# Mutating an antibody Fv against phosphoribosylglycinamide formyltransferase

The target is phosphoribosylglycinamide formyltransferase from Negativicutes.

Target sequence: MTGEELALEIRKLLLIEGNISETQAAKLIGMSQQNFSQKLKSGTLRYSEVNKLLNALGYEITWNKTKSPNND

Starting Fv, numbered sequentially along each chain: VH: QVQLQQSGAELVRPGASVTLSCKASGYPVAKLFVHWVKQTPVHGLEWIGTIRAYVDSLAYNQKFKGKAILTAGKSSSTAYMELRSLTSEDSAVYYCTGGIVQPAYWGQGTLVTVSA VL: DVVMTQTPLSLPVSLGDQASISCRSSQSAEDPDGVINLHWYLQKPGQSPNLLIYKVSNRASGVPDRFSGSGSGTDFTLKISRVEAEDLGVYFCSQLGEDSLTFGGGTKLEIK

Structure prediction before any mutation:
Amino acid sequence: MTGEELALEIRKLLLIEGNISETQAAKLIGMSQQNFSQKLKSGTLRYSEVNKLLNALGYEITWNKTKSPNND
Amino acid sequence: QVQLQQSGAELVRPGASVTLSCKASGYPVAKLFVHWVKQTPVHGLEWIGTIRAYVDSLAYNQKFKGKAILTAGKSSSTAYMELRSLTSEDSAVYYCTGGIVQPAYWGQGTLVTVSA
Amino acid sequence: DVVMTQTPLSLPVSLGDQASISCRSSQSAEDPDGVINLHWYLQKPGQSPNLLIYKVSNRASGVPDRFSGSGSGTDFTLKISRVEAEDLGVYFCSQLGEDSLTFGGGTKLEIK
């Protein structure tokens, strides 16, 4: 997933969860609106920031193993 | 469903302190913006302050600084408001209200009566 | 400090009438993204306030479509197209700021 694809998914999520603005999303994770909006636009949000936002909205990030490199 | 359950009515003497509680069910209280609101016939609804433990956020109405102390634990289901140095002016119904964005969930209110 | 002024203070109506309640804010509720954090609540007798309208015009879950909100800048209106008995009570507008929450003085909707 690219930073641009992540930004789109985050914006979709904010819309679904009640049309949450980027200002309010920043507030949910204790970040300034300017910093959040810039990081979202540039695709530079840290994993910890994305995880904090998703957890504030009731979501969890998980890993799915699709193939094992030594599956003989 | 998020529900906010407040502690019961308080009858207290002037000069005392009281602690009111607001227990959240259906969502962690720390992740809500929890607002405390005073209601009287004279002043209507007055915001006291807001706490959100998830990001260590705490804000007070200047009018209530020194009067009210808001607390909530990051792993607790309950938010608290302590009212200090009570006078008859503090007799009111106190609400907790909260949400992820706008105040959408309201407790049932706690009546505080300050009487000599 | 934000001051919110509601008019009228009391609004006597007959059932089935249209009702209109005004809310004026001393400061804009608009955030940097252009979202206006202006909300409406109904407090029925003996109850806590309940959210009716959020962000100017969005009805909360379960709120009948006879309730509508509108406005911009600092001037906002709540309309009830056909008042029913369950609509009686005190209506409050509210402005959610960055580190503040403000309520209007209330408008009592009551039977003539």
């Amino acid at each position: 997933m690219t930073g641009e694809e992540l930004a789109l998914e985050i914006r979709k999520l904010l819309l679904i969860e009640g049309n949450i603005s980027e200002t309010q999303a920043a507030k949910l994770i204790g970040m300034s609106q300017q910093n959040f909006s810039q990081k979202l636009k540039s695709g530079t949000l840290r994993y910890s920031e994305v995880n904090k936002l998703l957890n504030a909205l009731g979501y969890e990030i998980t890993w799915n193993k699709t193939k094992s490199p030594n599956n003989d | 469903q998020v529900q906010l359950q407040q502690s019961g009515a308080e009858l207290v003497r002037p000069g005392a302190s009281v602690t009111l509680s607001c227990k959240a069910s259906g969502y962690p209280v720390a992740k809500l913006f929890v607002h405390w609101v005073k209601q009287t016939p004279v002043h209507g609804l007055e915001w006291i302050g807001t706490i959100r433990a998830y990001v260590d956020s705490l804000a007070y109405n200047q009018k209530f600084k020194g009067k009210a102390i808001l607390t909530a634990g990051k792993s607790s289901s309950t938010a608290y408001m302590e009212l200090r140095s009570l006078t008859s002016e503090d007799s009111a119904v106190y609400y907790c209200t909260g949400g992820i964005v706008q105040p959408a969930y309201w407790g049932q209110g706690t009546l505080v009566t300050v009487s000599a | 400090d934000v001051v919110m002024t509601q008019t009228p203070l009391s609004l006597p109506v007959s059932l089935g009438d249209q009702a209109s309640i005004s809310c004026r804010s001393s400061q804009s509720a608009e955030d940097p993204d252009g979202v206006i954090n202006l909300h409406w609540y109904l407090q029925k007798p003996g109850q806590s306030p309940n959210l009716l309208i959020y962000k100017v015009s969005n009805r909360a879950s379960g709120v009948p479509d006879r309730f509508s909100g509108s406005g911009s800048g600092t001037d906002f209106t709540l309309k009830i197209s056909r008042v029913e008995a369950e609509d009686l009570g005190v209506y409050f507008c509210s402005q959610l700021g960055e580190d503040s929450l403000t309520f209007g003085g209330g408008t009592k909707l009551e039977i003539k």

Every structure and binding verdict here is computed, not measured.

## Light-chain D31R, Y54T and K55S

Light-chain D31 hydrogen-bonds to target S21 and rests against T23. Light-chain Y54 grazes target G18, while light-chain K55 bonds to the backbone of target G18 and N19.

If these mutations are engineered into the starting design, the target is predicted to find it a far looser partner. No reliable pose emerges. Lost hydrogen bonds may contribute, but the three effects cannot be separated.

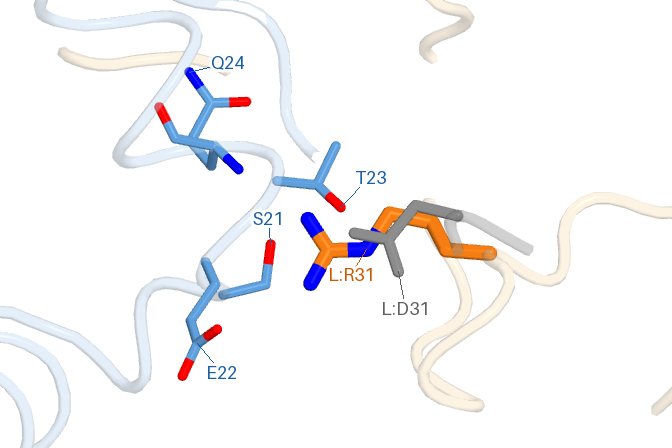
Light-chain D31R, overlaid on the earlier pose, with the old side chain gray, the new one orange and target S21 through Q24 blue. The close-ups each come from a single predicted structure, whose polar contacts are dashed; the description keeps to bonds found in a majority of the models.

## Heavy-chain F33L and light-chain V35I

Heavy-chain F33 lies against target K27 and L28, and light-chain V35 touches target S21.

The predicted verdict is a loss against the starting design. The model cannot place this variant confidently. Both mutations preserve hydrophobic character, so shape may matter: leucine lacks the flat ring, and isoleucine adds bulk.

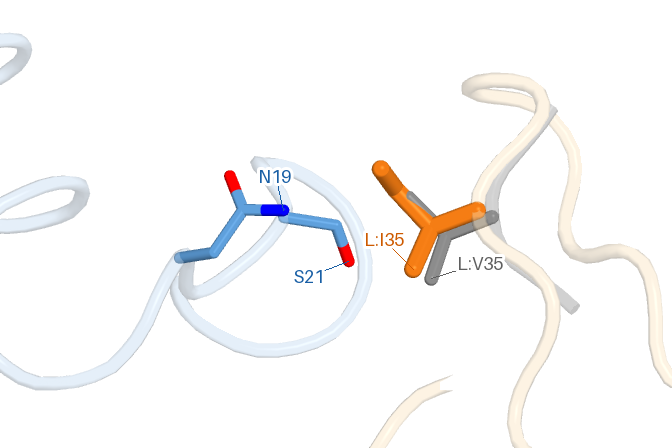
Light-chain V35I beside target N19 and S21.

## Heavy-chain R52L and Y54F, light-chain G97S

Heavy-chain R52 contacts target L28 and hydrogen-bonds to its backbone. Heavy-chain Y54 does likewise with target K52 and also touches A56. Light-chain G97 skims target K27.

For this variant, we would expect weaker binding than the starting design's. Its pose is uncertain, but neither leucine nor phenylalanine can make side-chain hydrogen bonds, a plausible cost.

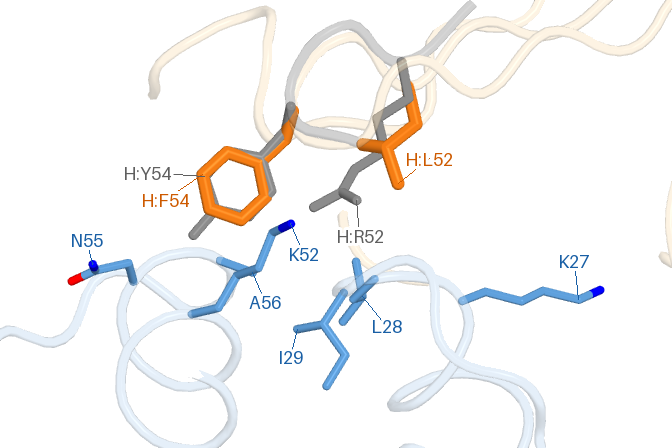
Heavy-chain R52L and Y54F near target L28, K52 and A56.

## Heavy-chain F33M and light-chain D33N

Heavy-chain F33 covers target K27 and L28. Light-chain D33 sits against target S21 and E22, hydrogen-bonding to T23 and the backbone of E22 and T23, despite E22's like charge.

When this pair is modeled, the complex is greatly destabilized relative to the start, with no dependable pose. Losing the ring or the aspartate's strong hydrogen-bond acceptors may outweigh any relief from repulsion.

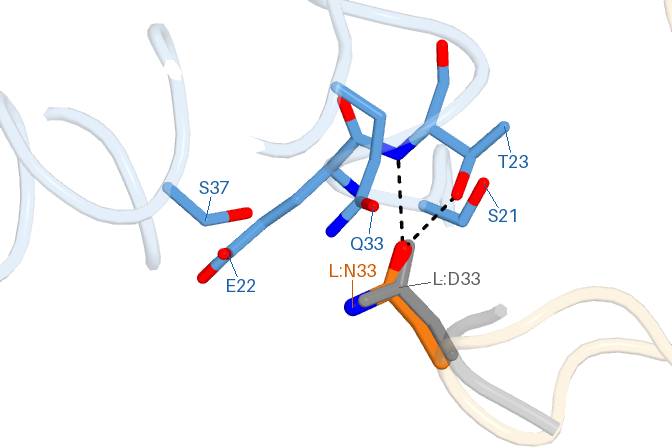
Light-chain D33N beside target S21, E22 and T23.

## Heavy-chain R52H and light-chain D31I

Heavy-chain R52 bonds to the backbone of target L28, and light-chain D31 to target S21.

With these mutations built in, the target is predicted to find a far looser partner than the starting design. The geometry is unresolved. Histidine may be too short for the first bond, and isoleucine's side chain cannot make the second.

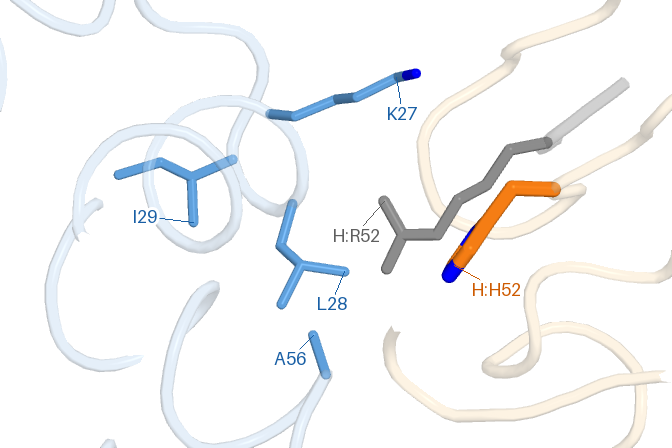
Heavy-chain R52H near target K27, L28, I29 and A56.

## Heavy-chain F33Y and R52Y

Heavy-chain F33 and R52 both lean on target L28. The ring also touches target K27, while the arginine bonds to L28's backbone.

The predicted verdict is a gain over the start, making this the best design so far. Heavy-chain Y52 preserves both arginine contacts, and heavy-chain Y33 stays against target L28 while hydrogen-bonding to the K27 backbone. Tyrosine plausibly suits a hydrophobic side chain bordered by exposed backbone, though neither mutation earns the credit alone.

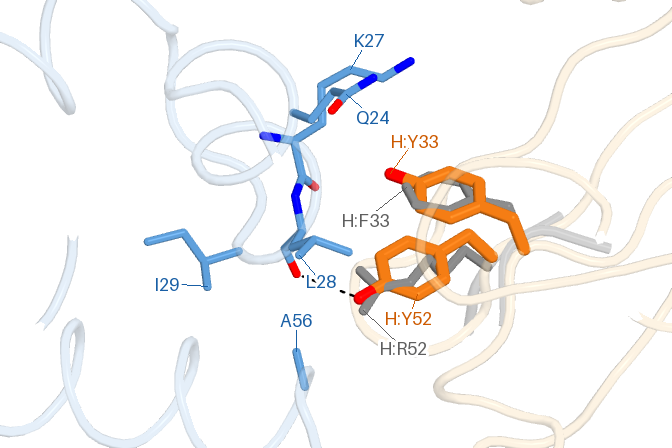
Heavy-chain F33Y and R52Y around target K27 and L28.

## Heavy-chain Y27S and Y33D

Heavy-chain Y27 now touches target G58 and bonds to the backbone of A56 and G58. Heavy-chain Y33 engages target K27 and L28.

We would expect this variant to bind far more weakly than the best design so far. No trustworthy pose results. Removing two rings probably sacrifices packing, and aspartate would bring charge beside hydrophobic target L28.

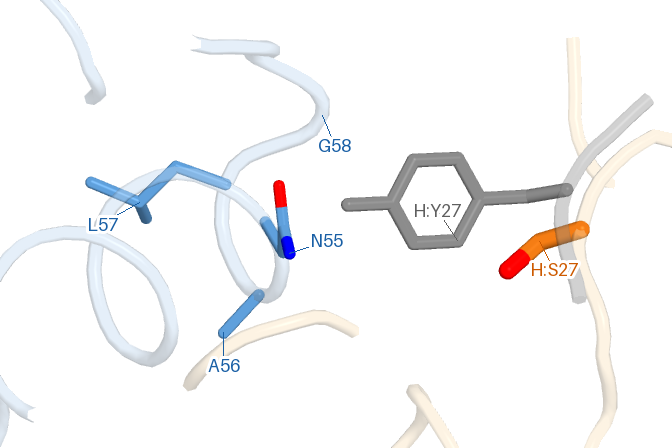
Heavy-chain Y27S beside target N55 through G58.

## Heavy-chain Y52W and Y54K

Heavy-chain Y52 and Y54 lie against target L28 and K52, respectively, each bonding to its partner's backbone.

When these mutations are modeled, the complex is much less stable than with the best design so far. The new contacts are uncertain. Tryptophan may fit poorly, and the lysine may repel target K52.

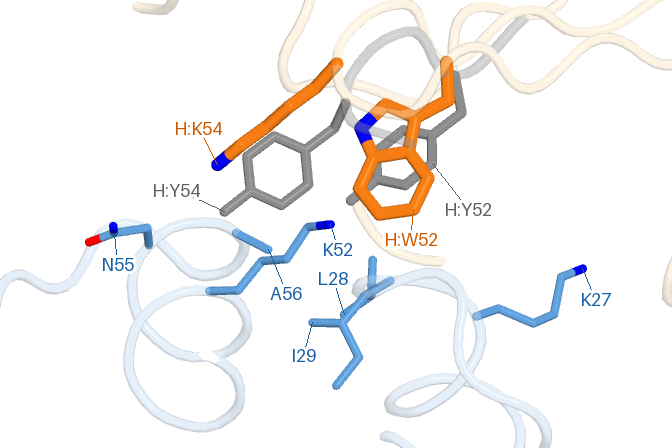
Heavy-chain Y52W and Y54K, overlaid on the earlier pose, near target L28, K52 and A56.

## Heavy-chain Y52S and light-chain Y54P

Heavy-chain Y52 holds target L28, while light-chain Y54, a framework residue, rests on target G18.

If this pair enters the best design so far, the target should, by prediction, find it a far looser partner. No convincing pose is found. Serine may not reach target L28, and proline could distort the framework.

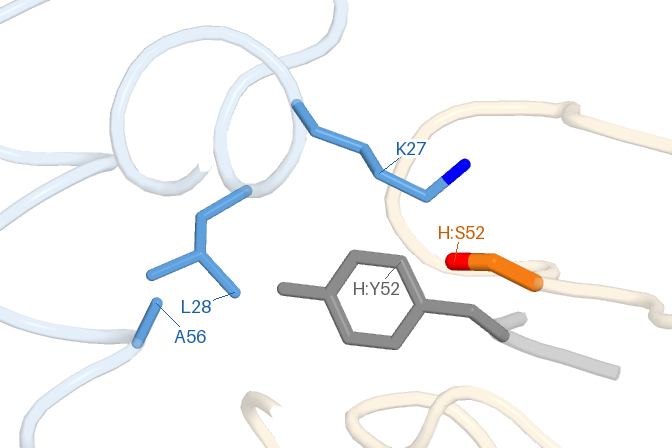
Heavy-chain Y52S near target K27, L28 and A56.

## Heavy-chain Y33F and V101D, light-chain Y54K

Heavy-chain Y33 bonds to the backbone of target K27, heavy-chain V101 contacts target I20 and Q24, and light-chain Y54 meets target G18.

The predicted verdict is a gain over the best design so far, and all three mutations are carried forward. The restored heavy-chain F33 covers target K27 and L28, heavy-chain D101 touches target Q24, and light-chain K54 only brushes target G18.

Elsewhere, heavy-chain I100 leaves target L28 and bonds through its own backbone to Q24. The backbone of light-chain G97 bonds to target K27, and light-chain P32 reaches target Q33. This resettling may explain the gain, and the hydroxyl at heavy-chain 33 appears dispensable.

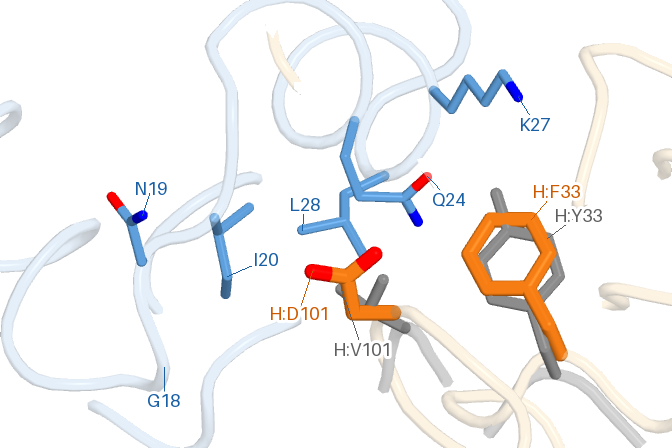
Heavy-chain Y33F and V101D near target I20, Q24, K27 and L28.

## Light-chain P32E and L38I

Light-chain P32 nestles against target T23 and Q33. Light-chain L38 has no persistent target contact.

For this variant, we would expect much weaker binding than for the best design so far. The glutamate only grazes target T23, Q33 and Q34, and the isoleucine stays out of contact. Heavy-chain D101 loses target Q24, and light-chain G97 its bond to target K27. Proline's rigidity may help shape this loop.

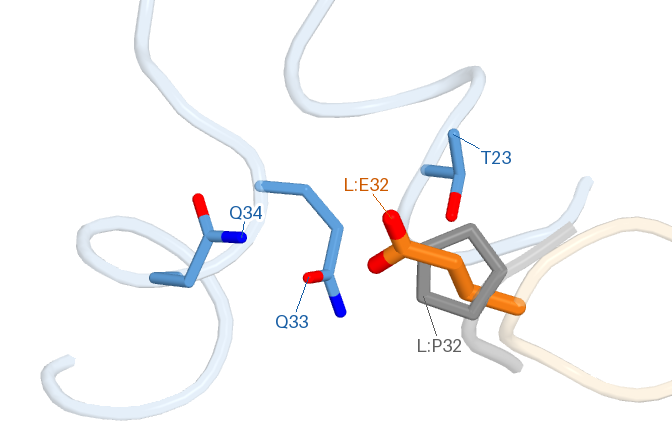
Light-chain P32E beside target T23, Q33 and Q34.

## Heavy-chain V55S and light-chain D31E

Heavy-chain V55 touches target I29 and G30. Light-chain D31 bonds to target S21 and rests against T23.

When this pair is modeled, the complex is stabilized, and the variant replaces the best design so far. Heavy-chain S55 still touches target I29 and adds hydrogen bonds to K52 and the L28 backbone. The longer light-chain E31 bonds to both target S21 and T23.

Light-chain N37 and E98 gain bonds to target S21 and the Q33 backbone, respectively, while heavy-chain Y27, Y52 and I100 lose bonds to target A56, L28 and Q24. The new polar network apparently outweighs these losses.

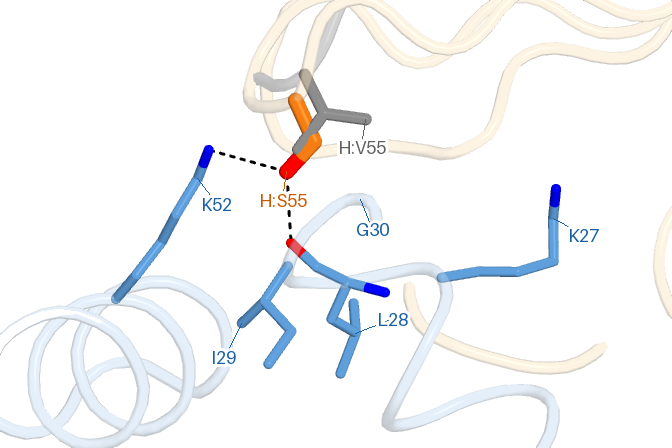
Heavy-chain V55S among target L28, I29, G30 and K52.

## Heavy-chain Y52P and light-chain V35A

Heavy-chain Y52 lies against target L28, and light-chain V35 against target S21.

If these mutations are introduced, the target is predicted to find a much looser partner than the best design so far. The pose is unreliable. Both smaller residues probably give up packing, and proline may bend the loop.

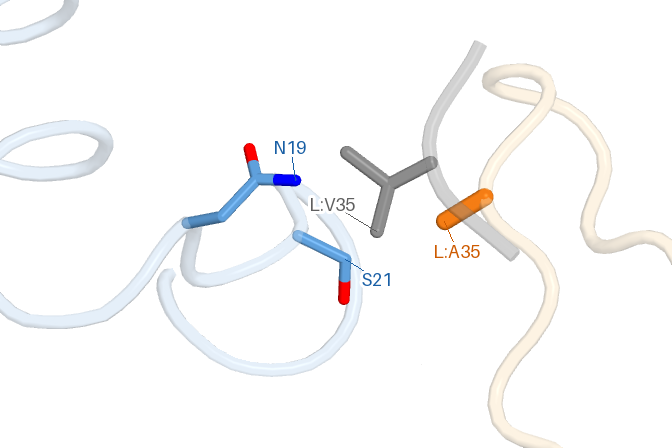
Light-chain V35A beside target N19 and S21.

## Heavy-chain Y27T, light-chain K55Y and L96I

Heavy-chain Y27 now only skims target A56. Light-chain K55 and L96 contact target N19 and Q24, respectively.

The predicted verdict is a large loss against the best design so far. Light-chain Y55 covers target G18 and N19 and bonds to the N19 backbone, but neither other new residue holds a contact. Heavy-chain D101 shifts from target I20 to Q24, and light-chain N37 loses its bond to target S21. The lost contacts may matter more than those added.

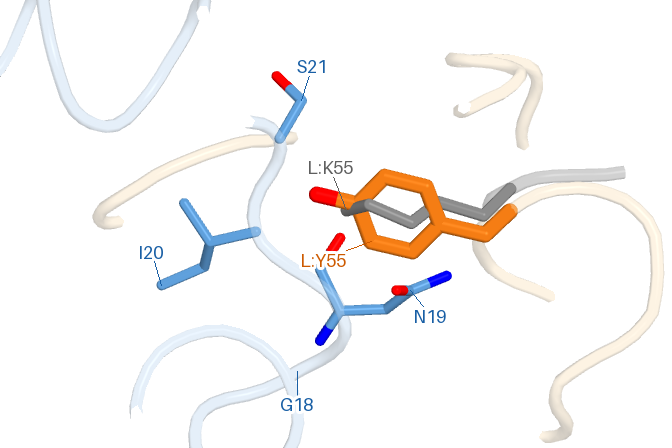
Light-chain K55Y beside target G18 through S21.

## Light-chain V35Q and N37T

Light-chain V35 touches target S21, and light-chain N37 hydrogen-bonds to it.

We would expect this variant to bind far more weakly than the best design so far. The glutamine keeps target S21 and adds a bond to N19, but the threonine makes no lasting contact. Heavy-chain D101 and light-chain E31 and P32 all gain packing, so the contacts explain the result poorly, unless the asparagine's bond is especially valuable.

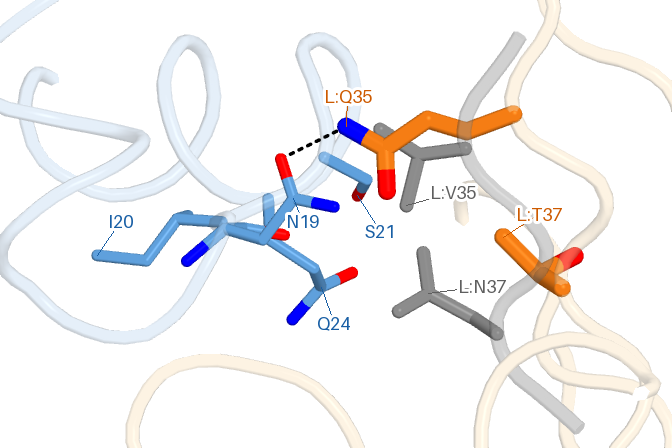
Light-chain V35Q and N37T near target N19, S21 and Q24.

## Heavy-chain F33L and light-chain E31K

Heavy-chain F33 covers target K27 and L28, and light-chain E31 bonds to target S21 and T23.

When these mutations are modeled, the complex is greatly destabilized relative to the best design so far, and no clear pose emerges. Lysine cannot accept hydrogen bonds as glutamate does, and losing the ring may compound the damage.

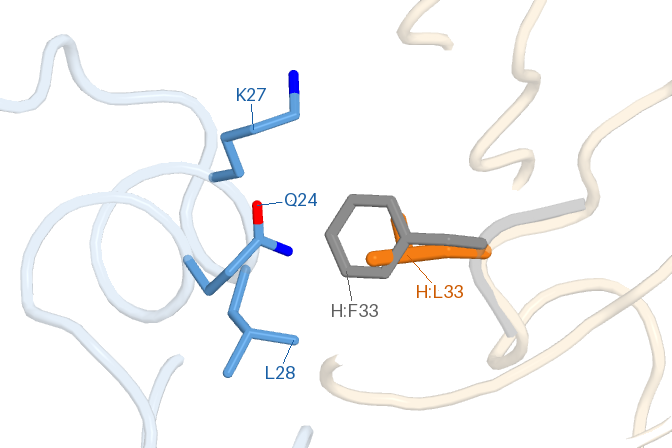
Heavy-chain F33L, overlaid on the earlier pose, near target Q24, K27 and L28.

## The resulting design and what the target wants

The overall best design carries heavy-chain R52Y, V55S and V101D with light-chain D31E and Y54K. Its interface is modeled confidently, and its predicted binding is far better than the starting design's.

Final sequence: VH: QVQLQQSGAELVRPGASVTLSCKASGYPVAKLFVHWVKQTPVHGLEWIGTIYAYSDSLAYNQKFKGKAILTAGKSSSTAYMELRSLTSEDSAVYYCTGGIDQPAYWGQGTLVTVSA VL: DVVMTQTPLSLPVSLGDQASISCRSSQSAEEPDGVINLHWYLQKPGQSPNLLIKKVSNRASGVPDRFSGSGSGTDFTLKISRVEAEDLGVYFCSQLGEDSLTFGGGTKLEIK

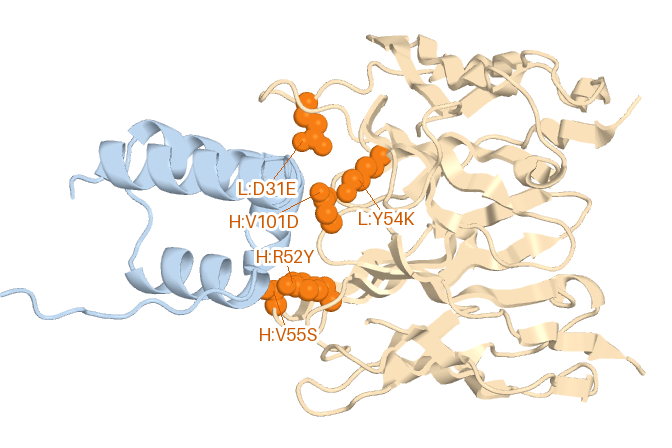
The final complex, with the target pale blue, the binder pale orange and side chains that differ from the start as orange spheres.

Because mutations are always combined, preferences at single positions remain inferences. Around target K27, L28 and K52, the predictions favor heavy-chain rings: phenylalanine or tyrosine at 33 and tyrosines at 52 and 54, supported by a small hydrogen-bonding serine at 55. Light-chain D99 adds a salt bridge to target K27, and aspartate is accommodated at heavy-chain 101, beside target I20.

Along target S21 through T23, the predictions favor light-chain hydrogen-bond partners: an acid at 31, preferably glutamate, aspartate at 33 and asparagine at 37, with proline at 32 and valine at 35 retained.

They disfavor variants with nonaromatic residues at heavy-chain 33, replacements for the tyrosine at heavy-chain 52, or basic or hydrophobic residues at light-chain 31, as well as those that trade a hydrogen bond to target S21 for extra contact with N19.